An arginine on a short loop between two strands sits at the center of this binding site, where an antibody Fv surrounds it with aromatic and acidic side chains. The target is an AlpA family transcriptional regulator from Desulfopila sp. IMCC35006.

Target sequence: MKRVDARSEQSVSKGFYRLPQIIGDRKANPPIEPLLPISRSAFYAGIKKHIYPAPIRLSARVSLWRVEDITRLLEDLGNNKSN

Starting antibody: VH: QVQLQESGPGLVKPSETLSLTCTVSGGSISSSGYFWGWIRQPPGKGLEWIGSIDDDGETFYNPSLKSRVTISVDTSKNQFSLKMNSMTAADTAVYYCARQKDGYDINNPLQVMIYFDYWGQGTLVTVSS VL: QSALTQPPSVSGAPGQRVAISCTGSSAKILAGSPAHWYQQLPRTAPKLLIYGGNKRFSGVPDRFSGSQSGTSASLVITGLQPEDEADYFCQSLDLSLDADVFGTGTKVTVL

This is the structural model for those sequences.
């Protein structure tokens, strides 16, 4: 028997993050918890050093990051243990 | 609350350069998440975006005006400025400065929400010999 | 270059409903960047009313509402009041040019 699941439609990833979805935004309403809790300047410094993925520019003022690139970054950071 | 105020000459001769300054109070021009923009309105007509500048000094211009416009920021004075070369009678307008929020929709992050949330009072610039 | 077209004028009596359309010239405007709406009272600067297609800015009465579908957006004023007599502009971003575009403007007259 087939069931229509509205949550499965809502769980489809947009495939992209904006910067506040990555580094958080405590001033947002509601506040956005960071995936990577670093400053904006530290994140862009990491991009310049090729440590973090470069953005996709949708336009000159609009930057996006692919969800899979950020996910891979977080996995790589988690696997690079200093224990 | 952020407030913006335009200053500069109200009269410019044809072919000369317009120079306007916007002074920001009640907030810092260096805050991230904003652009700082210039918009003009010829008397009795609509609004035209001229250009914007971000907190890092990167500029973005209306393609139809880009060849003669320069926007700059002076963080020590909490100001940003407009220069427009080669003024003509067609450039007579009220010039506004405005803060532009770099917004987003958390439920639809591909929807770009860049909008002007606070405006200066405007200053009339007349181009006349 | 993309354009946003509005009716030049609309009118209504006090207490009535008026609607203002904003129509994009192509799919490159409005479809990926929602409309924002501004009120300009006579001899004053524009003020933000609606952003993100349907969100009211702080202090804006709930008689102002916005909606959007495809390349078309609408501002609705219910319970029209004399102080609502003003010019209204939509605005969006042309993503292909990274250019802010204002609509042609609509004068609302309260009869």
């Amino acid at each position: 028997m087939k069931r229509v699941d509205a949550r499965s439609e809502q769980s489809v990833s947009k495939g992209f993050y904006r910067l506040p979805q990555i580094i958080g935004d405590r001033k947002a309403n509601p506040p956005i918890e960071p995936l990577l809790p670093i400053s904006r300047s530290a994140f862009y410094a990491g991009i310049k050093k090729h440590i973090y993925p470069a953005p996709i520019r949708l336009s000159a003022r609009v930057s996006l990051w692919r969800v899979e690139d950020i996910t891979r970054l977080l996995e790589d950071l988690g696997n690079n243990k200093s224990n | 609350q952020v407030q913006l105020q335009e200053s500069g000459p109200g009269l410019v001769k044809p072919s000369e350069t317009l120079s306007l300054t916007c002074t920001v109070s009640g907030g810092s021009i260096s805050s991230s998440g904003y652009f700082w923009g210039w918009i003009r309105q010829p008397p009795g007509k609509g609004l035209e975006w001229i250009g914007s500048i971000d907190d890092d000094g990167e500029t973005f211009y209306n393609p139809s005006l880009k060849s003669r416009v320069t926007i700059s920021v002076d963080t020590s004075k909490n100001q940003f400025s407009l220069k427009m070369n080669s003024m003509t009678a067609a450039d007579t307008a009220v010039y506004y400065c405005a803060r532009q929020k770099d917004g987003y929709d958390i439920n639809n992050p591909l929807q770009v929400m860049i909008y002007f949330d606070y405006w200066g009072q405007g200053t009339l610039v007349t181009v006349s010999s | 270059q993309s354009a946003l077209t509005q009716p030049p004028s609309v009118s209504g009596a006090p207490g009535q409903r008026v609607a203002i359309s904003c129509t994009g010239s192509s799919a490159k405007i409005l479809a990926g960047s929602p409309a924002h709406w501004y009120q300009q009272l006579p001899r004053t600067a524009p003020k933000l009313l609606i952003y993100g297609g349907n969100k009211r800015f702080s202090g804006v009465p709930d008689r102002f509402s916005g909606s959007q579908s495809g390349t078309s957006a609408s501002l609705v004023i219910t319970g029209l009041q004399p102080e609502d007599e003003a010019d209204y502009f939509c605005q969006s971003l042309d993503l292909s040019l990274d250019a802010d575009v204002f609509g042609t403007g609509t004068k609302v007259t309260v009869l």

All structures and outcomes here come from computation, so treat them as plausible predictions that no experiment has checked. Residues are numbered sequentially along each chain, without an antibody numbering scheme.

That arginine is the target's R61. At the start, heavy-chain F35, W49 and F60 lie against it, heavy-chain Q100 hydrogen-bonds to it, and light-chain D98 and D100 pair with its charge. Elsewhere, heavy-chain D55 and D56 meet the target's helical R40, while CDR-H3 covers the target's F16, R18, P20, I32, V62 and L64.

The first candidate, heavy-chain Y104D, ranks far lower than the starting design. The CDR-H3 tyrosine rests on the target's R18, P20 and I32, and with aspartate the model finds no convincing way to dock the antibody. A negative charge near an arginine apparently cannot replace the ring's broad surface.

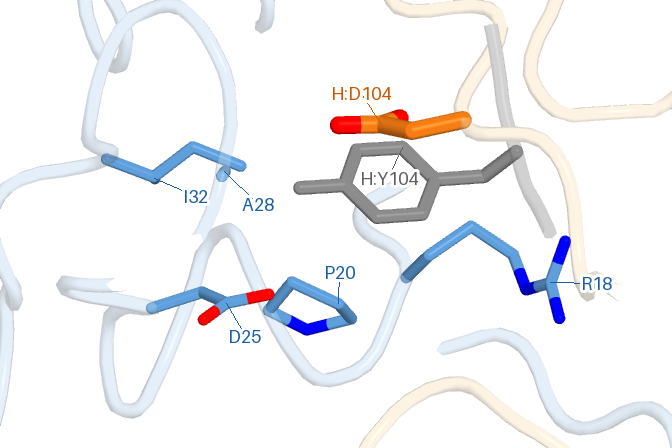
Heavy-chain Y104D near the target's R18, P20 and I32, with the old side chain in gray, the new one in orange and target residues in blue. Each close-up shows one of several predicted models, with close polar atoms joined by dashes; the text follows the consensus of the predictions, so the two can differ.

Light-chain L95E, in CDR-L3, is a predicted loss. Leucine only grazes the target's L58 and S59, and glutamate finds no lasting partner. Some heavy-chain packing appears, but light-chain D98 loses hydrogen bonds to the target's S59 and R61, suggesting that the added charge unsettles this already acidic loop.

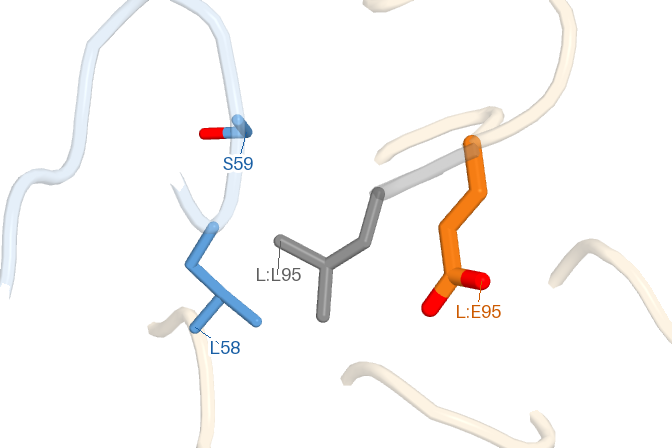
Light-chain L95E beside the target's L58 and S59.

Light-chain D100W is expected to hurt. Aspartate forms a salt bridge with the target's R61, whereas tryptophan lies against the target's L58 in a different docking arrangement. The new hydrophobic contact seems a poor trade for the charge pair.

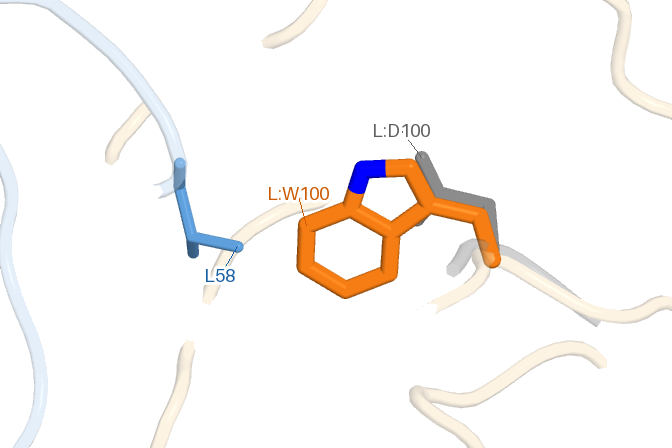
Light-chain D100W and the target's L58, with the old binder laid onto the new pose.

Heavy-chain F35Y ranks lower. Either ring at this CDR-H1 position presses on the target's R61, though with tyrosine, heavy-chain I106 leaves the target's I32. The contacts do not reveal why an extra hydroxyl matters.

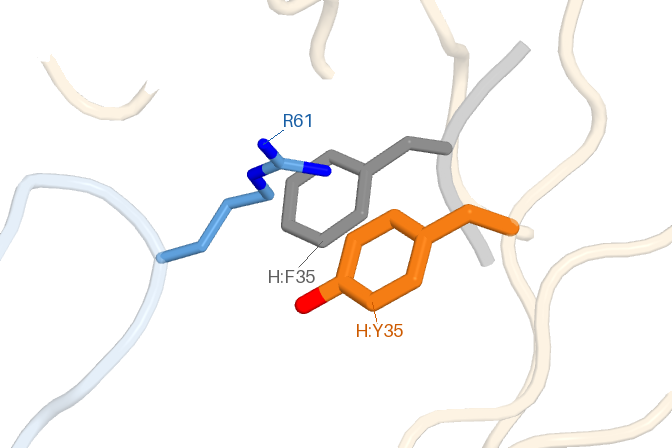
Heavy-chain F35Y at the target's R61.

Heavy-chain D56E brings a predicted gain and becomes the running best. Both acids form a salt bridge from CDR-H2 to the target's R40. Glutamate is one methylene longer, which may let it reach the arginine more comfortably.

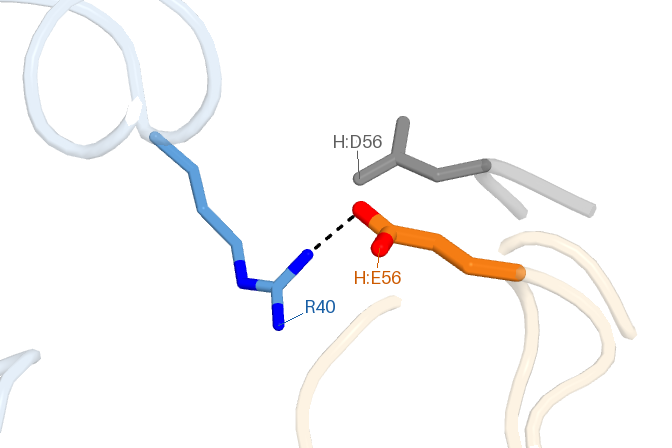
Heavy-chain D56E next to the target's R40.

On that background, heavy-chain Y104L is predicted to be harmful. Tyrosine now covers the target's R18, P20 and Q21, and so does leucine, but heavy-chain P109 loses a backbone hydrogen bond to R18. A branched hydrophobe can occupy the patch, yet a flat ring probably supports the surrounding loop better.

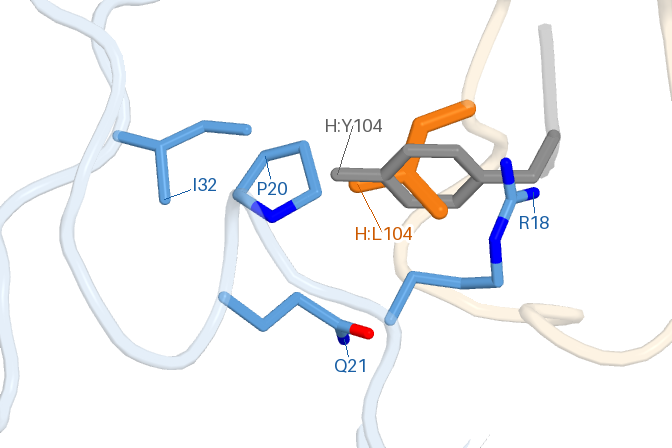
Heavy-chain Y104L among the target's R18, P20, Q21 and I32.

The heavy-chain F60M candidate ranks below the running best. This CDR-H2 phenylalanine spans the target's A60 and R61, while methionine reaches only R61. Light-chain D98 also loses its hydrogen bond to the target's S59. A rigid ring likely fits the loop better than a narrow, flexible chain.

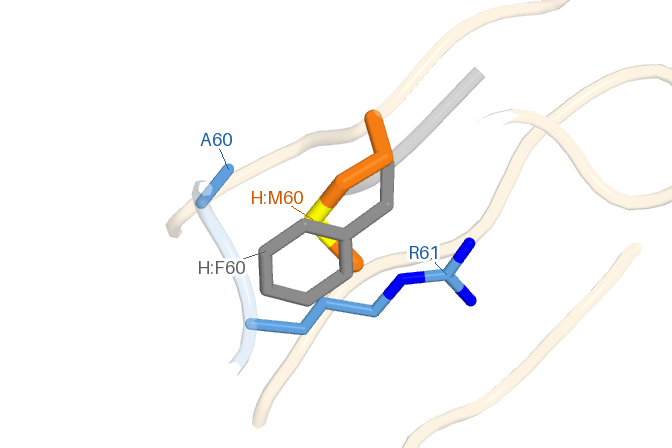
Heavy-chain F60M by the target's A60 and R61.

Heavy-chain D102E is a large predicted loss. The CDR-H3 salt bridge to the target's R18 survives, but heavy-chain E56 loses its own to the target's R40, and light-chain D98 loses a backbone hydrogen bond to the target's R61. Fitting in the longer acid may pull the rest of the interface out of line.

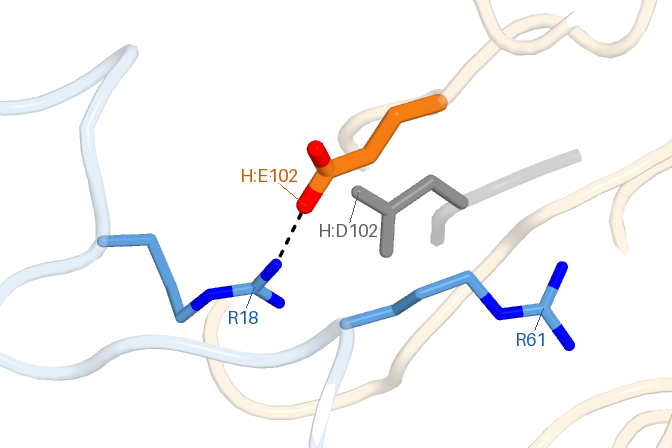
Heavy-chain D102E with the target's R18 and R61.

With heavy-chain E56M, the ranking stays about the same, so glutamate remains. Methionine gives up the salt bridge and simply lies against the target's R40. Since both long side chains do about equally well, and glutamate outranks aspartate, reach may count for more than charge here.

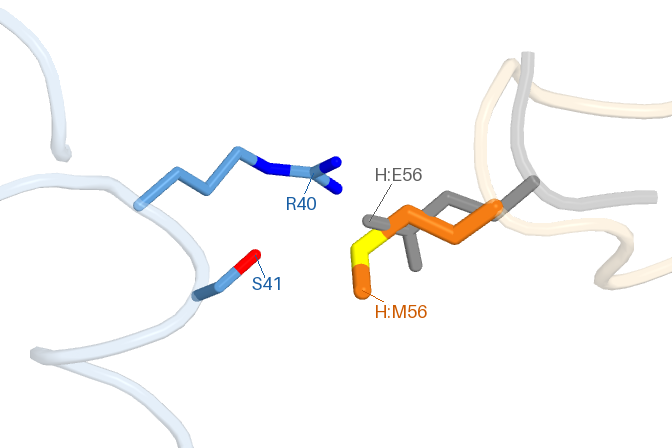
Heavy-chain E56M near the target's R40 and S41.

Heavy-chain F35A is expected to hurt badly. Alanine is too short to keep the ring's contact with the target's R61, and light-chain D98 stops packing against that arginine too. The phenylalanine appears to form a wall that holds R61 among its other partners.

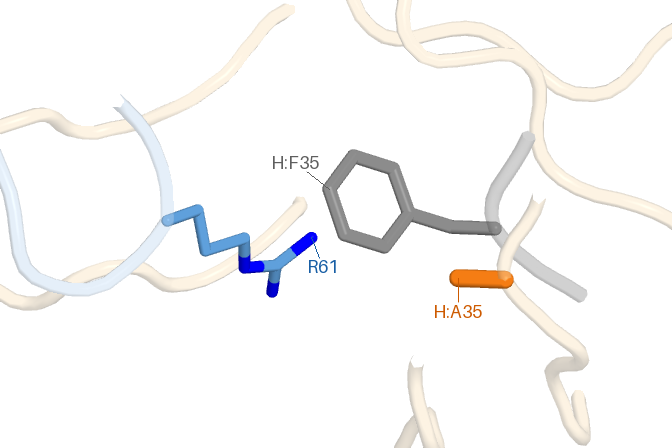
Heavy-chain F35A facing the target's R61.

Heavy-chain D102P is predicted to be harmless but no improvement, and is not kept. Proline drops the salt bridge to the target's R18 and only brushes its R40, R61 and V62. The antibody shifts, gaining backbone hydrogen bonds from heavy-chain S32 and G33 to R40, while heavy-chain E56 loses its salt bridge and heavy-chain L110 leaves the target's F16 and L64. The charge pair at 102 therefore seems dispensable, at least when other contacts compensate.

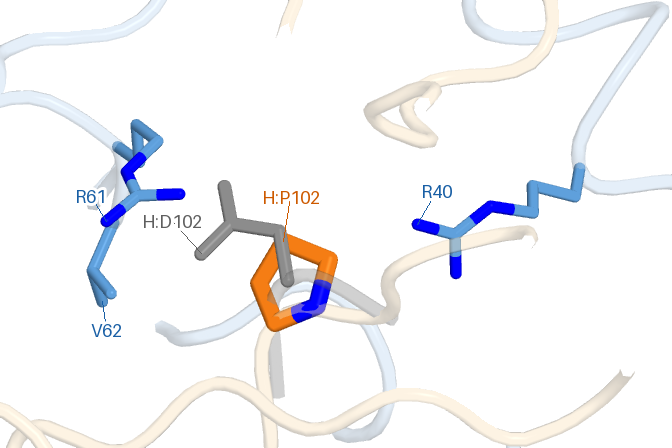
Heavy-chain D102P with the target's R40, R61 and V62, the old binder laid onto the new pose.

Heavy-chain S32Q ranks higher and joins E56 in the running best. Serine at this CDR-H1 position has no consistent contact, whereas glutamine is long enough to lie against the target's R40. That added packing plausibly outweighs the contact lost between heavy-chain L110 and the target's L64.

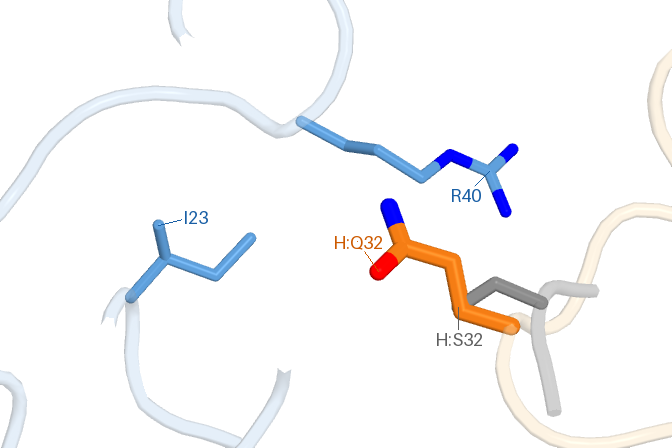
Heavy-chain S32Q near the target's I23 and R40.

Heavy-chain I114F, in CDR-H3, ranks far lower. Isoleucine just skims the target's R61 and V62, while phenylalanine presses on R61. New salt bridges form elsewhere, but heavy-chain Q32 leaves the target's R40 and light-chain D98 loses its hydrogen bond to the target's S59. Another ring may overcrowd the space around R61.

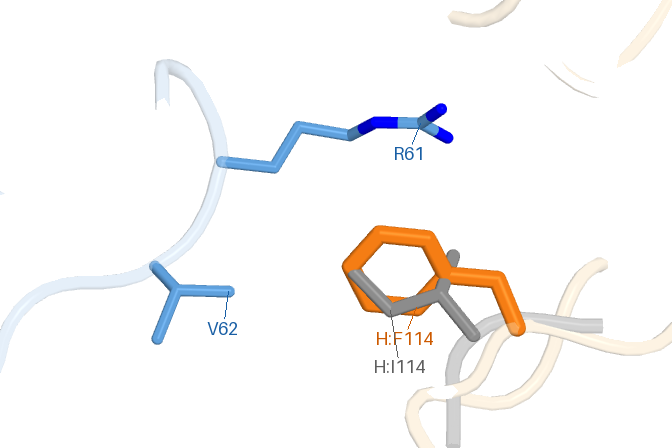
Heavy-chain I114F beside the target's R61 and V62.

The heavy-chain V112T swap is predicted to be helpful and is carried forward. Threonine keeps valine's branched shape and its CDR-H3 contact with the target's V62, and light-chain L95 now settles against V62 as well. The gain may come from this closer fit, as no hydrogen bond from the new hydroxyl to the target is evident.

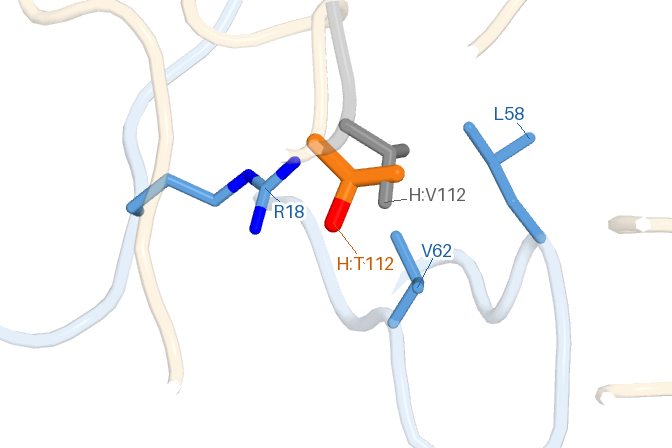
Heavy-chain V112T among the target's R18, L58 and V62.

For heavy-chain Y104S, the prediction is a large loss. With the ring gone from the target's R18, P20 and Q21, no reliable docking arrangement emerges. As with aspartate, a small polar side chain seems unable to anchor this part of CDR-H3.

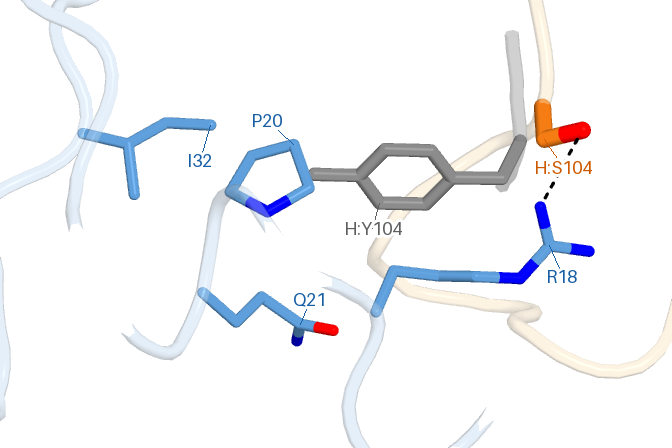
Heavy-chain Y104S with the target's R18, P20, Q21 and I32.

Heavy-chain F35E ranks far below the running best. Glutamate replaces the ring's packing on the target's R61 with a salt bridge, but heavy-chain Q100 loses its hydrogen bond to R61, and light-chain L95 leaves the target's V62. With light-chain acids already serving that arginine, a nonpolar wall is probably worth more than another charge.

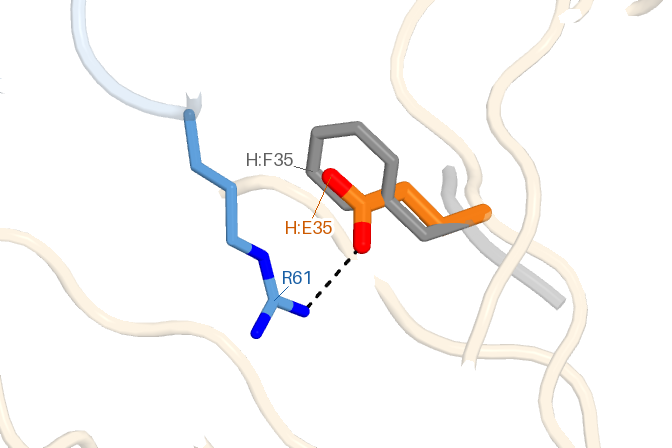
Heavy-chain F35E at the target's R61.

The best design overall carries heavy-chain S32Q/D56E/V112T. It ranks far higher than the start, and its interface is predicted with confidence.

Final antibody: VH: QVQLQESGPGLVKPSETLSLTCTVSGGSISSQGYFWGWIRQPPGKGLEWIGSIDDEGETFYNPSLKSRVTISVDTSKNQFSLKMNSMTAADTAVYYCARQKDGYDINNPLQTMIYFDYWGQGTLVTVSS VL: QSALTQPPSVSGAPGQRVAISCTGSSAKILAGSPAHWYQQLPRTAPKLLIYGGNKRFSGVPDRFSGSQSGTSASLVITGLQPEDEADYFCQSLDLSLDADVFGTGTKVTVL

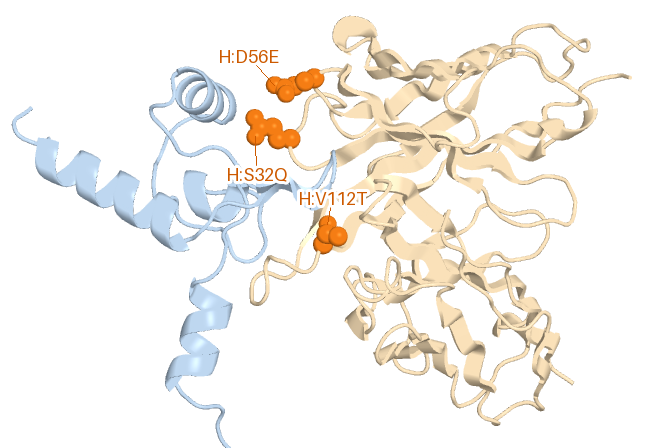
The whole final complex, with the target in pale blue, the binder in pale orange and the side chains that differ from the start as orange spheres.

The predictions favor a binder that encloses the target's R61 with a division of labor: phenylalanines at heavy-chain 35 and 60 provide packing, heavy-chain Q100 a hydrogen bond, and light-chain D98 and D100 the negative charge. On the target's R18, P20 and Q21, they favor a large side chain at heavy-chain 104, with tyrosine the best of those tried. Around the target's R40, they favor long side chains, glutamine at heavy-chain 32 and glutamate or methionine at 56, alongside the acid at 55. At the target's V62, they favor a compact threonine at heavy-chain 112, with leucine kept at light-chain 95.

The swaps to avoid, by the same predictions, are those that replace the rings at heavy-chain 35, 60 or 104, trade the acid at light-chain 100 for tryptophan, add a ring at heavy-chain 114, or lengthen the acid at heavy-chain 102. Although the site is rich in arginine, extra acids at heavy-chain 35 or 104 or light-chain 95 are all expected to hurt, so charge is best left where it does not displace packing.